Engineer: The target is the pilus assembly protein PilZ from Cellvibrionales, possibly just one domain of it: MKNNGGGIRSGILNLSLQSVEELYSCYMPFLKNSGLFIPTRKQFSLGDDVFVLLELLEETDKIPLTGKIVWISPVGSSGHRRQGVGIEFPDETSEMLVSKIETHLAGLLSSDRPTYTL

The starting nanobody, numbered sequentially along its chain, is: QVQLVESGGGLVQTGDSLRLSCAASGRNSKPLIMGWFRQAPGKERELVAAIGYAGGSTYYADFAKGRFTISRDNAKNMLYLRMSSLKPEDTAVYYCAAHNYVDISTKAEDYDYWGQGTQVTVSS

Folding the sequences together gives this model.
Amino acid sequence: MKNNGGGIRSGILNLSLQSVEELYSCYMPFLKNSGLFIPTRKQFSLGDDVFVLLELLEETDKIPLTGKIVWISPVGSSGHRRQGVGIEFPDETSEMLVSKIETHLAGLLSSDRPTYTL
Amino acid sequence: QVQLVESGGGLVQTGDSLRLSCAASGRNSKPLIMGWFRQAPGKERELVAAIGYAGGSTYYADFAKGRFTISRDNAKNMLYLRMSSLKPEDTAVYYCAAHNYVDISTKAEDYDYWGQGTQVTVSS
């Protein structure tokens, strides 16, 4: 059975980021399109596409997106890192998502505070 | 860090209703998943119900379906369990628990934060 590099939809992940600190901890600006870390115990493969409903802070609309798994943090991660997966934003929506996120983060982007990834 | 404090337990009769409350406080007082576990004497801790932060995701154990309702007030950082049609089998210590993963889990070891527990005793 051949795998086409990404998985079939594995359900919807609901990520609610209710503080600037949590948003900062999940944000992955080092990816080509940027991305978000999702703390999850569910198992994924690199290249899987996942559907995410994202709730950012006080914003009233949930943001649906398809992200591609590009990062896997294993069970037993320590320090500020957590088990979960990182998704990269799709080309079509990357600019909008980055603009929203970075507006909320403002000066924290230059911070050396630890995140869940890098 | 989240601190969880339960209240509302007590002695009730079969058929009664009771509402348990759990106050969340601390630096991260808005966990992604909150739930209620119970532990009867000589038994393992078991999930009663769990609820996500982002809206309507809920889970109920089979024994709770139709009798218990989990709810959450994120503005007040409160978790609730409304229990109705109580039976002697529901006698247990009830624990509030939480974790910051997006998935609901039925396993106690997946919950990072725990309250001290509140006793519910249902007499015949």

Analyst: Every structure and binding outcome here is a computational prediction, not an assay result.

Engineer: Round one is S57E+N100D+Y101F. In the binder, S57 of CDR2 grazes target N14. In CDR3, N100 grazes target P39, while Y101 rests against P39, T40, R41 and Q83. What happens?

Analyst: Predicted affinity increases, making this the current lead. D100 gains a backbone hydrogen bond with target R82. F101 keeps the tyrosine's packing without its hydroxyl, and E57 still only brushes N14. Added negative charge may suit this arginine-bearing surface, but no single mutation can take the credit.

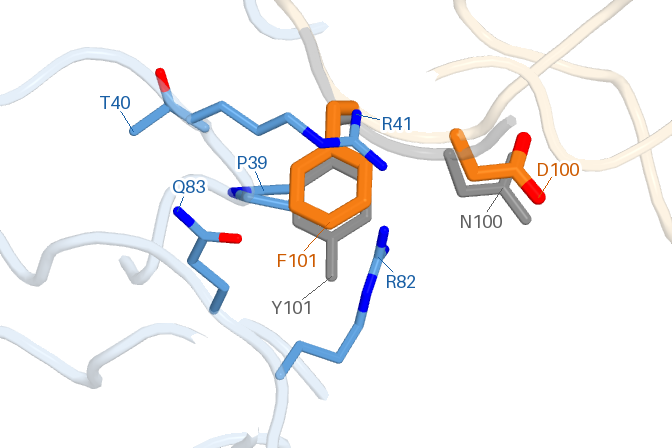
Y101F and N100D near target P39, T40, R41, R82 and Q83, with old side chains gray, new ones orange and target residues blue. Throughout, dashed lines are the polar contacts of just the one model drawn; the discussion ignores those that don't recur across predictions.

Engineer: What about S29N+K30R+I104V? In CDR1, S29 has no lasting contact and K30 just reaches target Q18. I104 in CDR3 has no regular partner.

Analyst: This is predicted to bind better and becomes the current lead. R30 forms a salt bridge with target E22 and hydrogen-bonds to the backbone of target S16, plausibly because arginine's broad tip can serve both. N29 makes only glancing contacts and V104 no steady ones. Elsewhere, binder P31 settles against target Q18, D100 trades its backbone bond for a salt bridge with target R82, and D112 pairs with target R41. The gain may be shared among these changes.

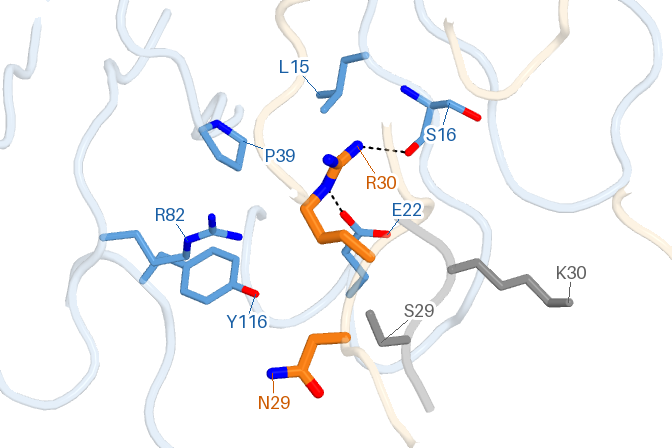
K30R and S29N near target S16, E22 and R82, with the old binder laid onto the new pose.

Engineer: Next is P31I+F101L+D110S. P31 lies against target Q18, and F101 covers the target patch around P39. D110 in CDR3 holds target R41 through packing, a salt bridge and a backbone hydrogen bond.

Analyst: Predicted affinity decreases sharply, and no reliable binding arrangement emerges. Losing proline's rigidity, an aromatic ring or a negative charge could each be responsible.

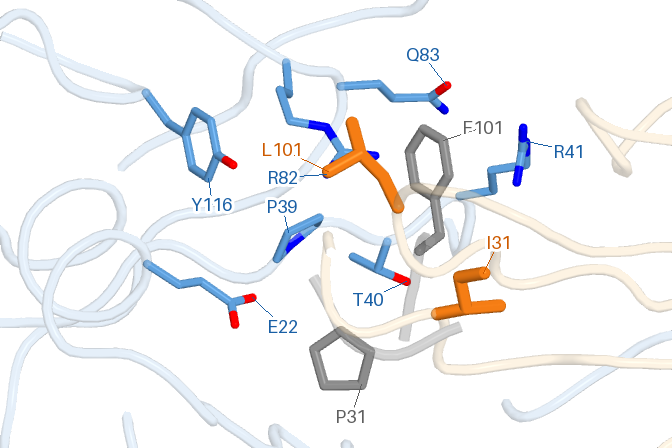
F101L and P31I with target E22, P39, T40, R41 and Q83.

Engineer: And E57S+F101Y+V102P? The first two restore starting residues, at the light N14 contact and the P39 patch. V102 nestles against target L15, I38, P39 and T40, and its backbone hydrogen-bonds to that of P39.

Analyst: It is predicted to bind much worse, with no convincing placement. I suspect V102P, since proline lacks a backbone NH and restricts the chain's shape, which could disrupt that pairing. The reversions may contribute too.

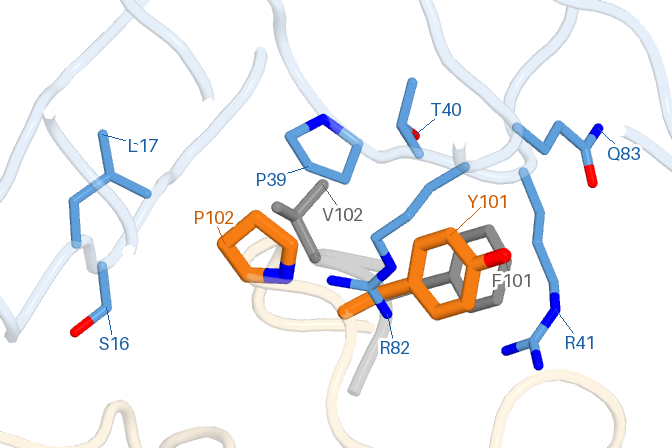
F101Y and V102P near target S16, P39, T40 and R41.

Engineer: How does E57D+Y59H+F101L fare? E57 brushes target N14, Y59 in CDR2 has no stable contact, and F101 sits on the P39 patch.

Analyst: The combination is predicted to be very harmful, leaving the binding position uncertain. F101L also appears in round three, hinting that leucine cannot replace the flat ring, though other mutations accompany it both times.

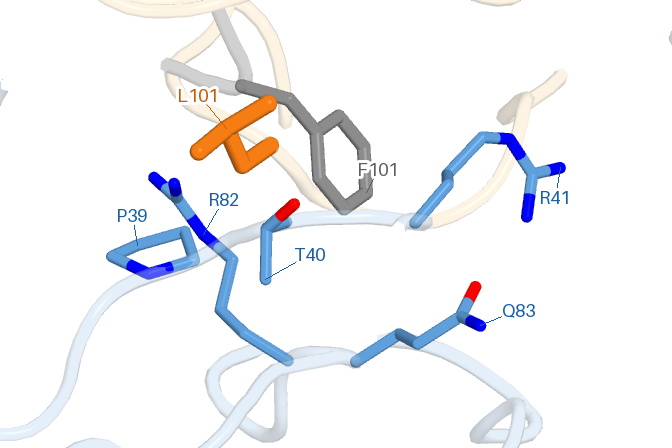
F101L beside target P39, T40, R41, R82 and Q83.

Engineer: Then F101E alone, replacing the ring that meets target P39, T40, R41 and Q83?

Analyst: Predicted affinity decreases steeply, and the complex has no dependable structure. Despite the nearby target arginines, this position seems to need broad packing more than charge. That fits tyrosine and phenylalanine both making these contacts.

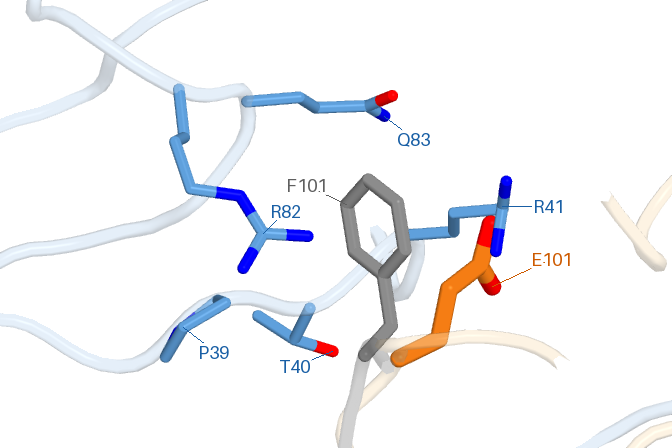
F101E among target P39, T40, R41, R82 and Q83.

Engineer: Consider D100E+D103N+D110T. D100 pairs with target R82 and D110 with target R41. D103, also in CDR3, packs against target T40 and K42 and hydrogen-bonds to T40 and the R41 backbone.

Analyst: Much worse binding is predicted, without a clear docking position. Two acids disappear beside a basic surface and the third grows longer, so both charge and reach may suffer.

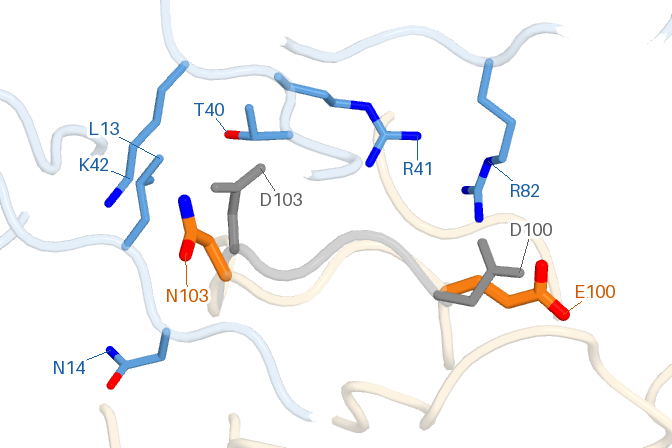
D103N and D100E near target T40, R41, K42 and R82.

Engineer: What of D100N+F101Y+V102K? These residues supply the salt bridge to target R82, the ring on P39, and the packing against L15 and I38.

Analyst: Predicted affinity decreases greatly, and the nanobody finds no well-supported placement. The salt bridge is no longer possible, and lysine brings a long, charged side chain to a largely nonpolar spot. Either could explain it.

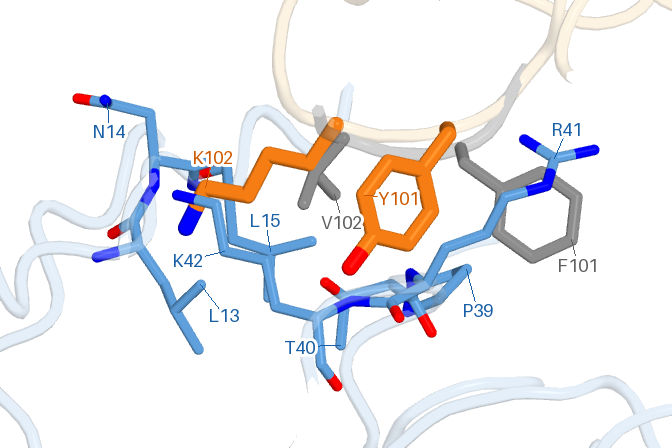
V102K and F101Y near target L15, P39, T40 and R41.

Engineer: Now Y59S+D103E+D110Y. Y59 has no steady partner, D103 engages target T40 through K42, and D110 grips target R41.

Analyst: This is predicted to bind far worse, and the nanobody shifts on the target. E103 keeps T40 but loses K42 and the bond to the R41 backbone. Y110 retains packing and the backbone bond with R41, but no salt bridge. S59 still has no partner. Short acids probably fit this loop better, although the effects cannot be separated.

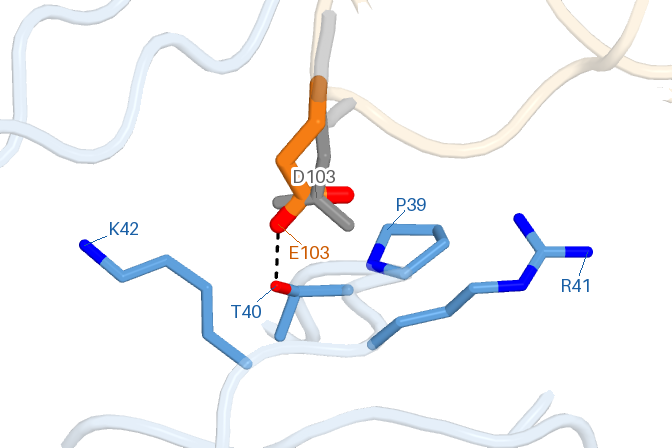
D103E beside target P39, T40, R41 and K42.

Engineer: What does D100N do by itself, at the salt bridge with target R82?

Analyst: It is predicted to be strongly harmful, with no trustworthy bound structure. Asparagine is about the same size but neutral, which points to the charge. This mutation could account for round eight on its own. The starting design does dock with N100, so the dependence may arise from the other changes since then.

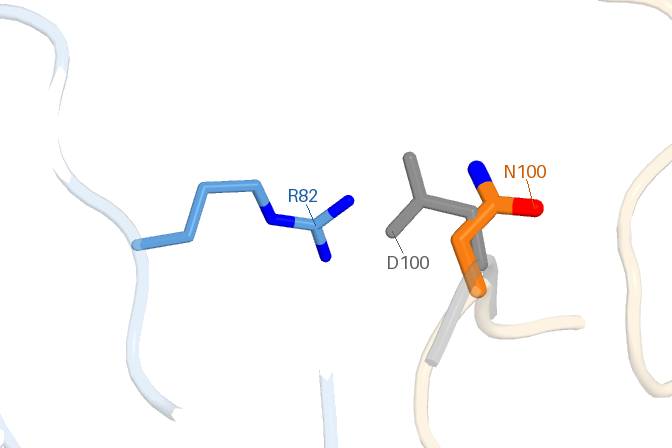
D100N with target R82.

Engineer: And D100G+V102S+D112Y? D100 and D112, both in CDR3, pair with target R82 and R41 respectively, while V102 contacts L15, I38, P39 and T40.

Analyst: Predicted affinity decreases heavily, and the binding mode is unresolved. Removing the charge at 100 may be enough, and the variant also gives up another acid and valine's nonpolar bulk.

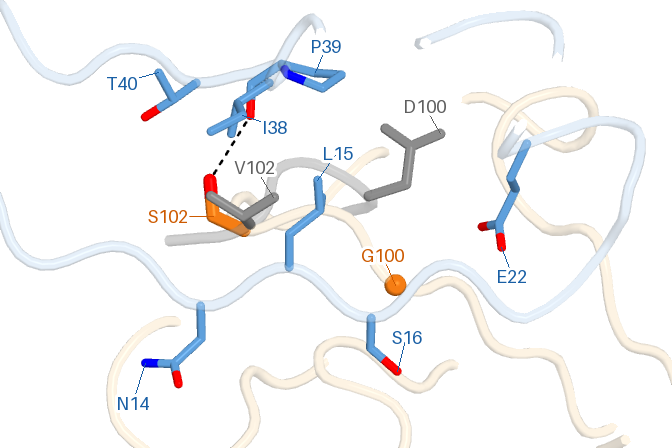
V102S and D100G near target L15, I38, P39 and T40.

Engineer: Take P31D alone. The CDR1 proline rests on target Q18.

Analyst: That is predicted to bind much worse, with no credible arrangement. Proline may hold the loop so that binder R30 meets its partners, which would also fit the result with isoleucine in round three. Aspartate might additionally be repelled by target E22.

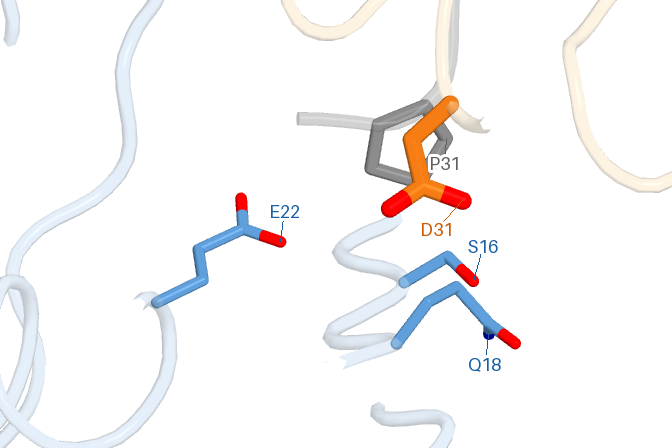
P31D near target S16, Q18 and E22.

Engineer: How about Y53K+Y59W+F101S? Y53 in CDR2 leans on target Q18, Y59 has no consistent contact, and F101 covers the P39 patch.

Analyst: The predicted effect is very harmful, and no position on the target stands out. Two packing rings vanish together. Serine at 101 is a likely cause, given the glutamate result, so this says little about 53 or 59.

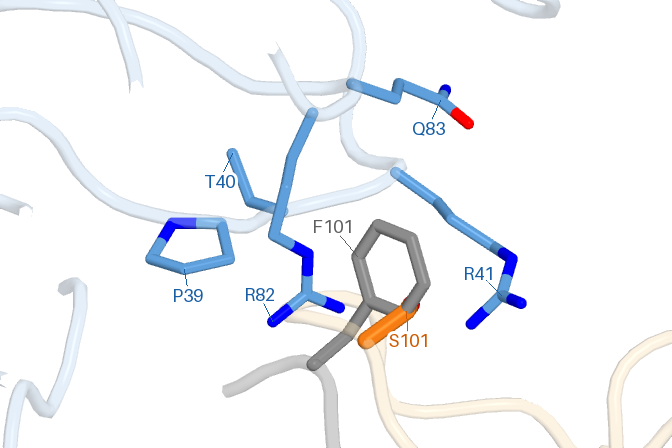
F101S beside target P39, T40, R41, R82 and Q83.

Engineer: Then T106P, at a CDR3 position with no sustained target contact?

Analyst: Predicted affinity increases, and this is now the current lead. P106 has no steady contact either, and binder D103 loses its packing on target K42, so the contacts don't explain the gain. Proline may stiffen the loop in a useful shape.

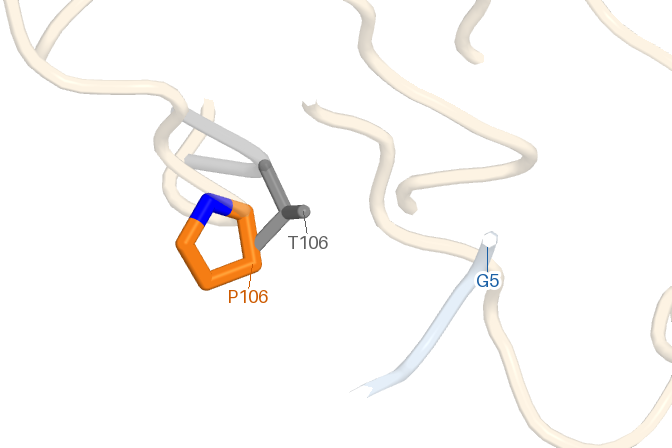
T106P with target G5.

Engineer: What happens with N29Y+P31D+E57P? In the current lead, N29 skims target S19 and E22, P31 meets Q18, and E57 hydrogen-bonds to N14.

Analyst: Far worse binding is predicted, with no reliable docked structure. P31D alone could explain it, as in round twelve, and proline at 57 also removes the side chain able to bond with N14.

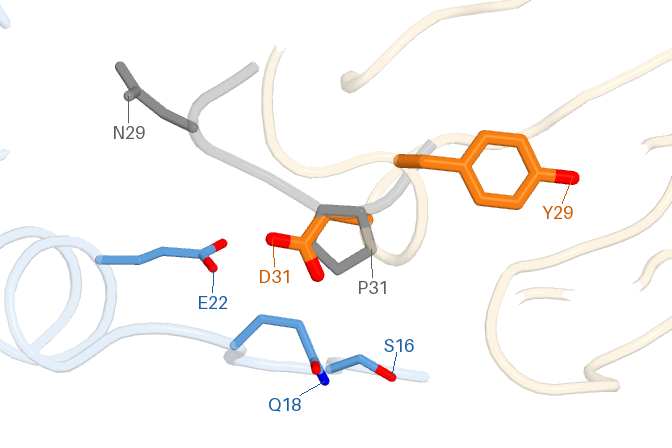
P31D and N29Y near target S16, Q18 and E22.

Engineer: Which design comes out best overall?

Analyst: The round-fourteen lead, carrying S29N+K30R+S57E+N100D+Y101F+I104V+T106P. It is predicted to bind far better than the start, with moderate confidence in its interface. Its sequence is: QVQLVESGGGLVQTGDSLRLSCAASGRNNRPLIMGWFRQAPGKERELVAAIGYAGGETYYADFAKGRFTISRDNAKNMLYLRMSSLKPEDTAVYYCAAHDFVDVSPKAEDYDYWGQGTQVTVSS

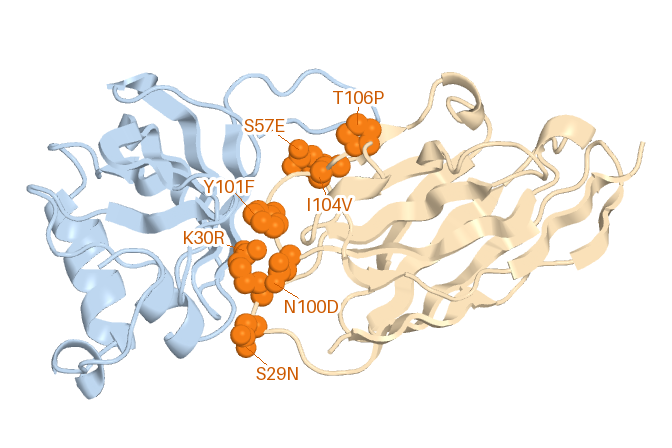
The final complex, with the target pale blue, the binder pale orange and side chains that differ from the start as orange spheres.

Engineer: So what does this target want from a binder?

Analyst: The predictions favor a CDR3 laid along target P39 to R41. That means an aromatic ring at binder 101, a compact nonpolar residue at 102 with its backbone free to pair with P39, and aspartates at 100, 103 and 110, facing R82, T40 and R41 respectively. Proline at 106 appears to help indirectly.

In the other loops, they favor R30 reaching target E22 and S16, despite lying near the like-charged R82, with P31 and Y53 against Q18 and E57 bonding to N14.

The clearest things to avoid, each seen alone, are neutralizing D100 and putting an acid at 31 or 101. Proline or polar residues at 102, and changes to D103 or D110, also look unfavorable, though that evidence comes only from combined mutations.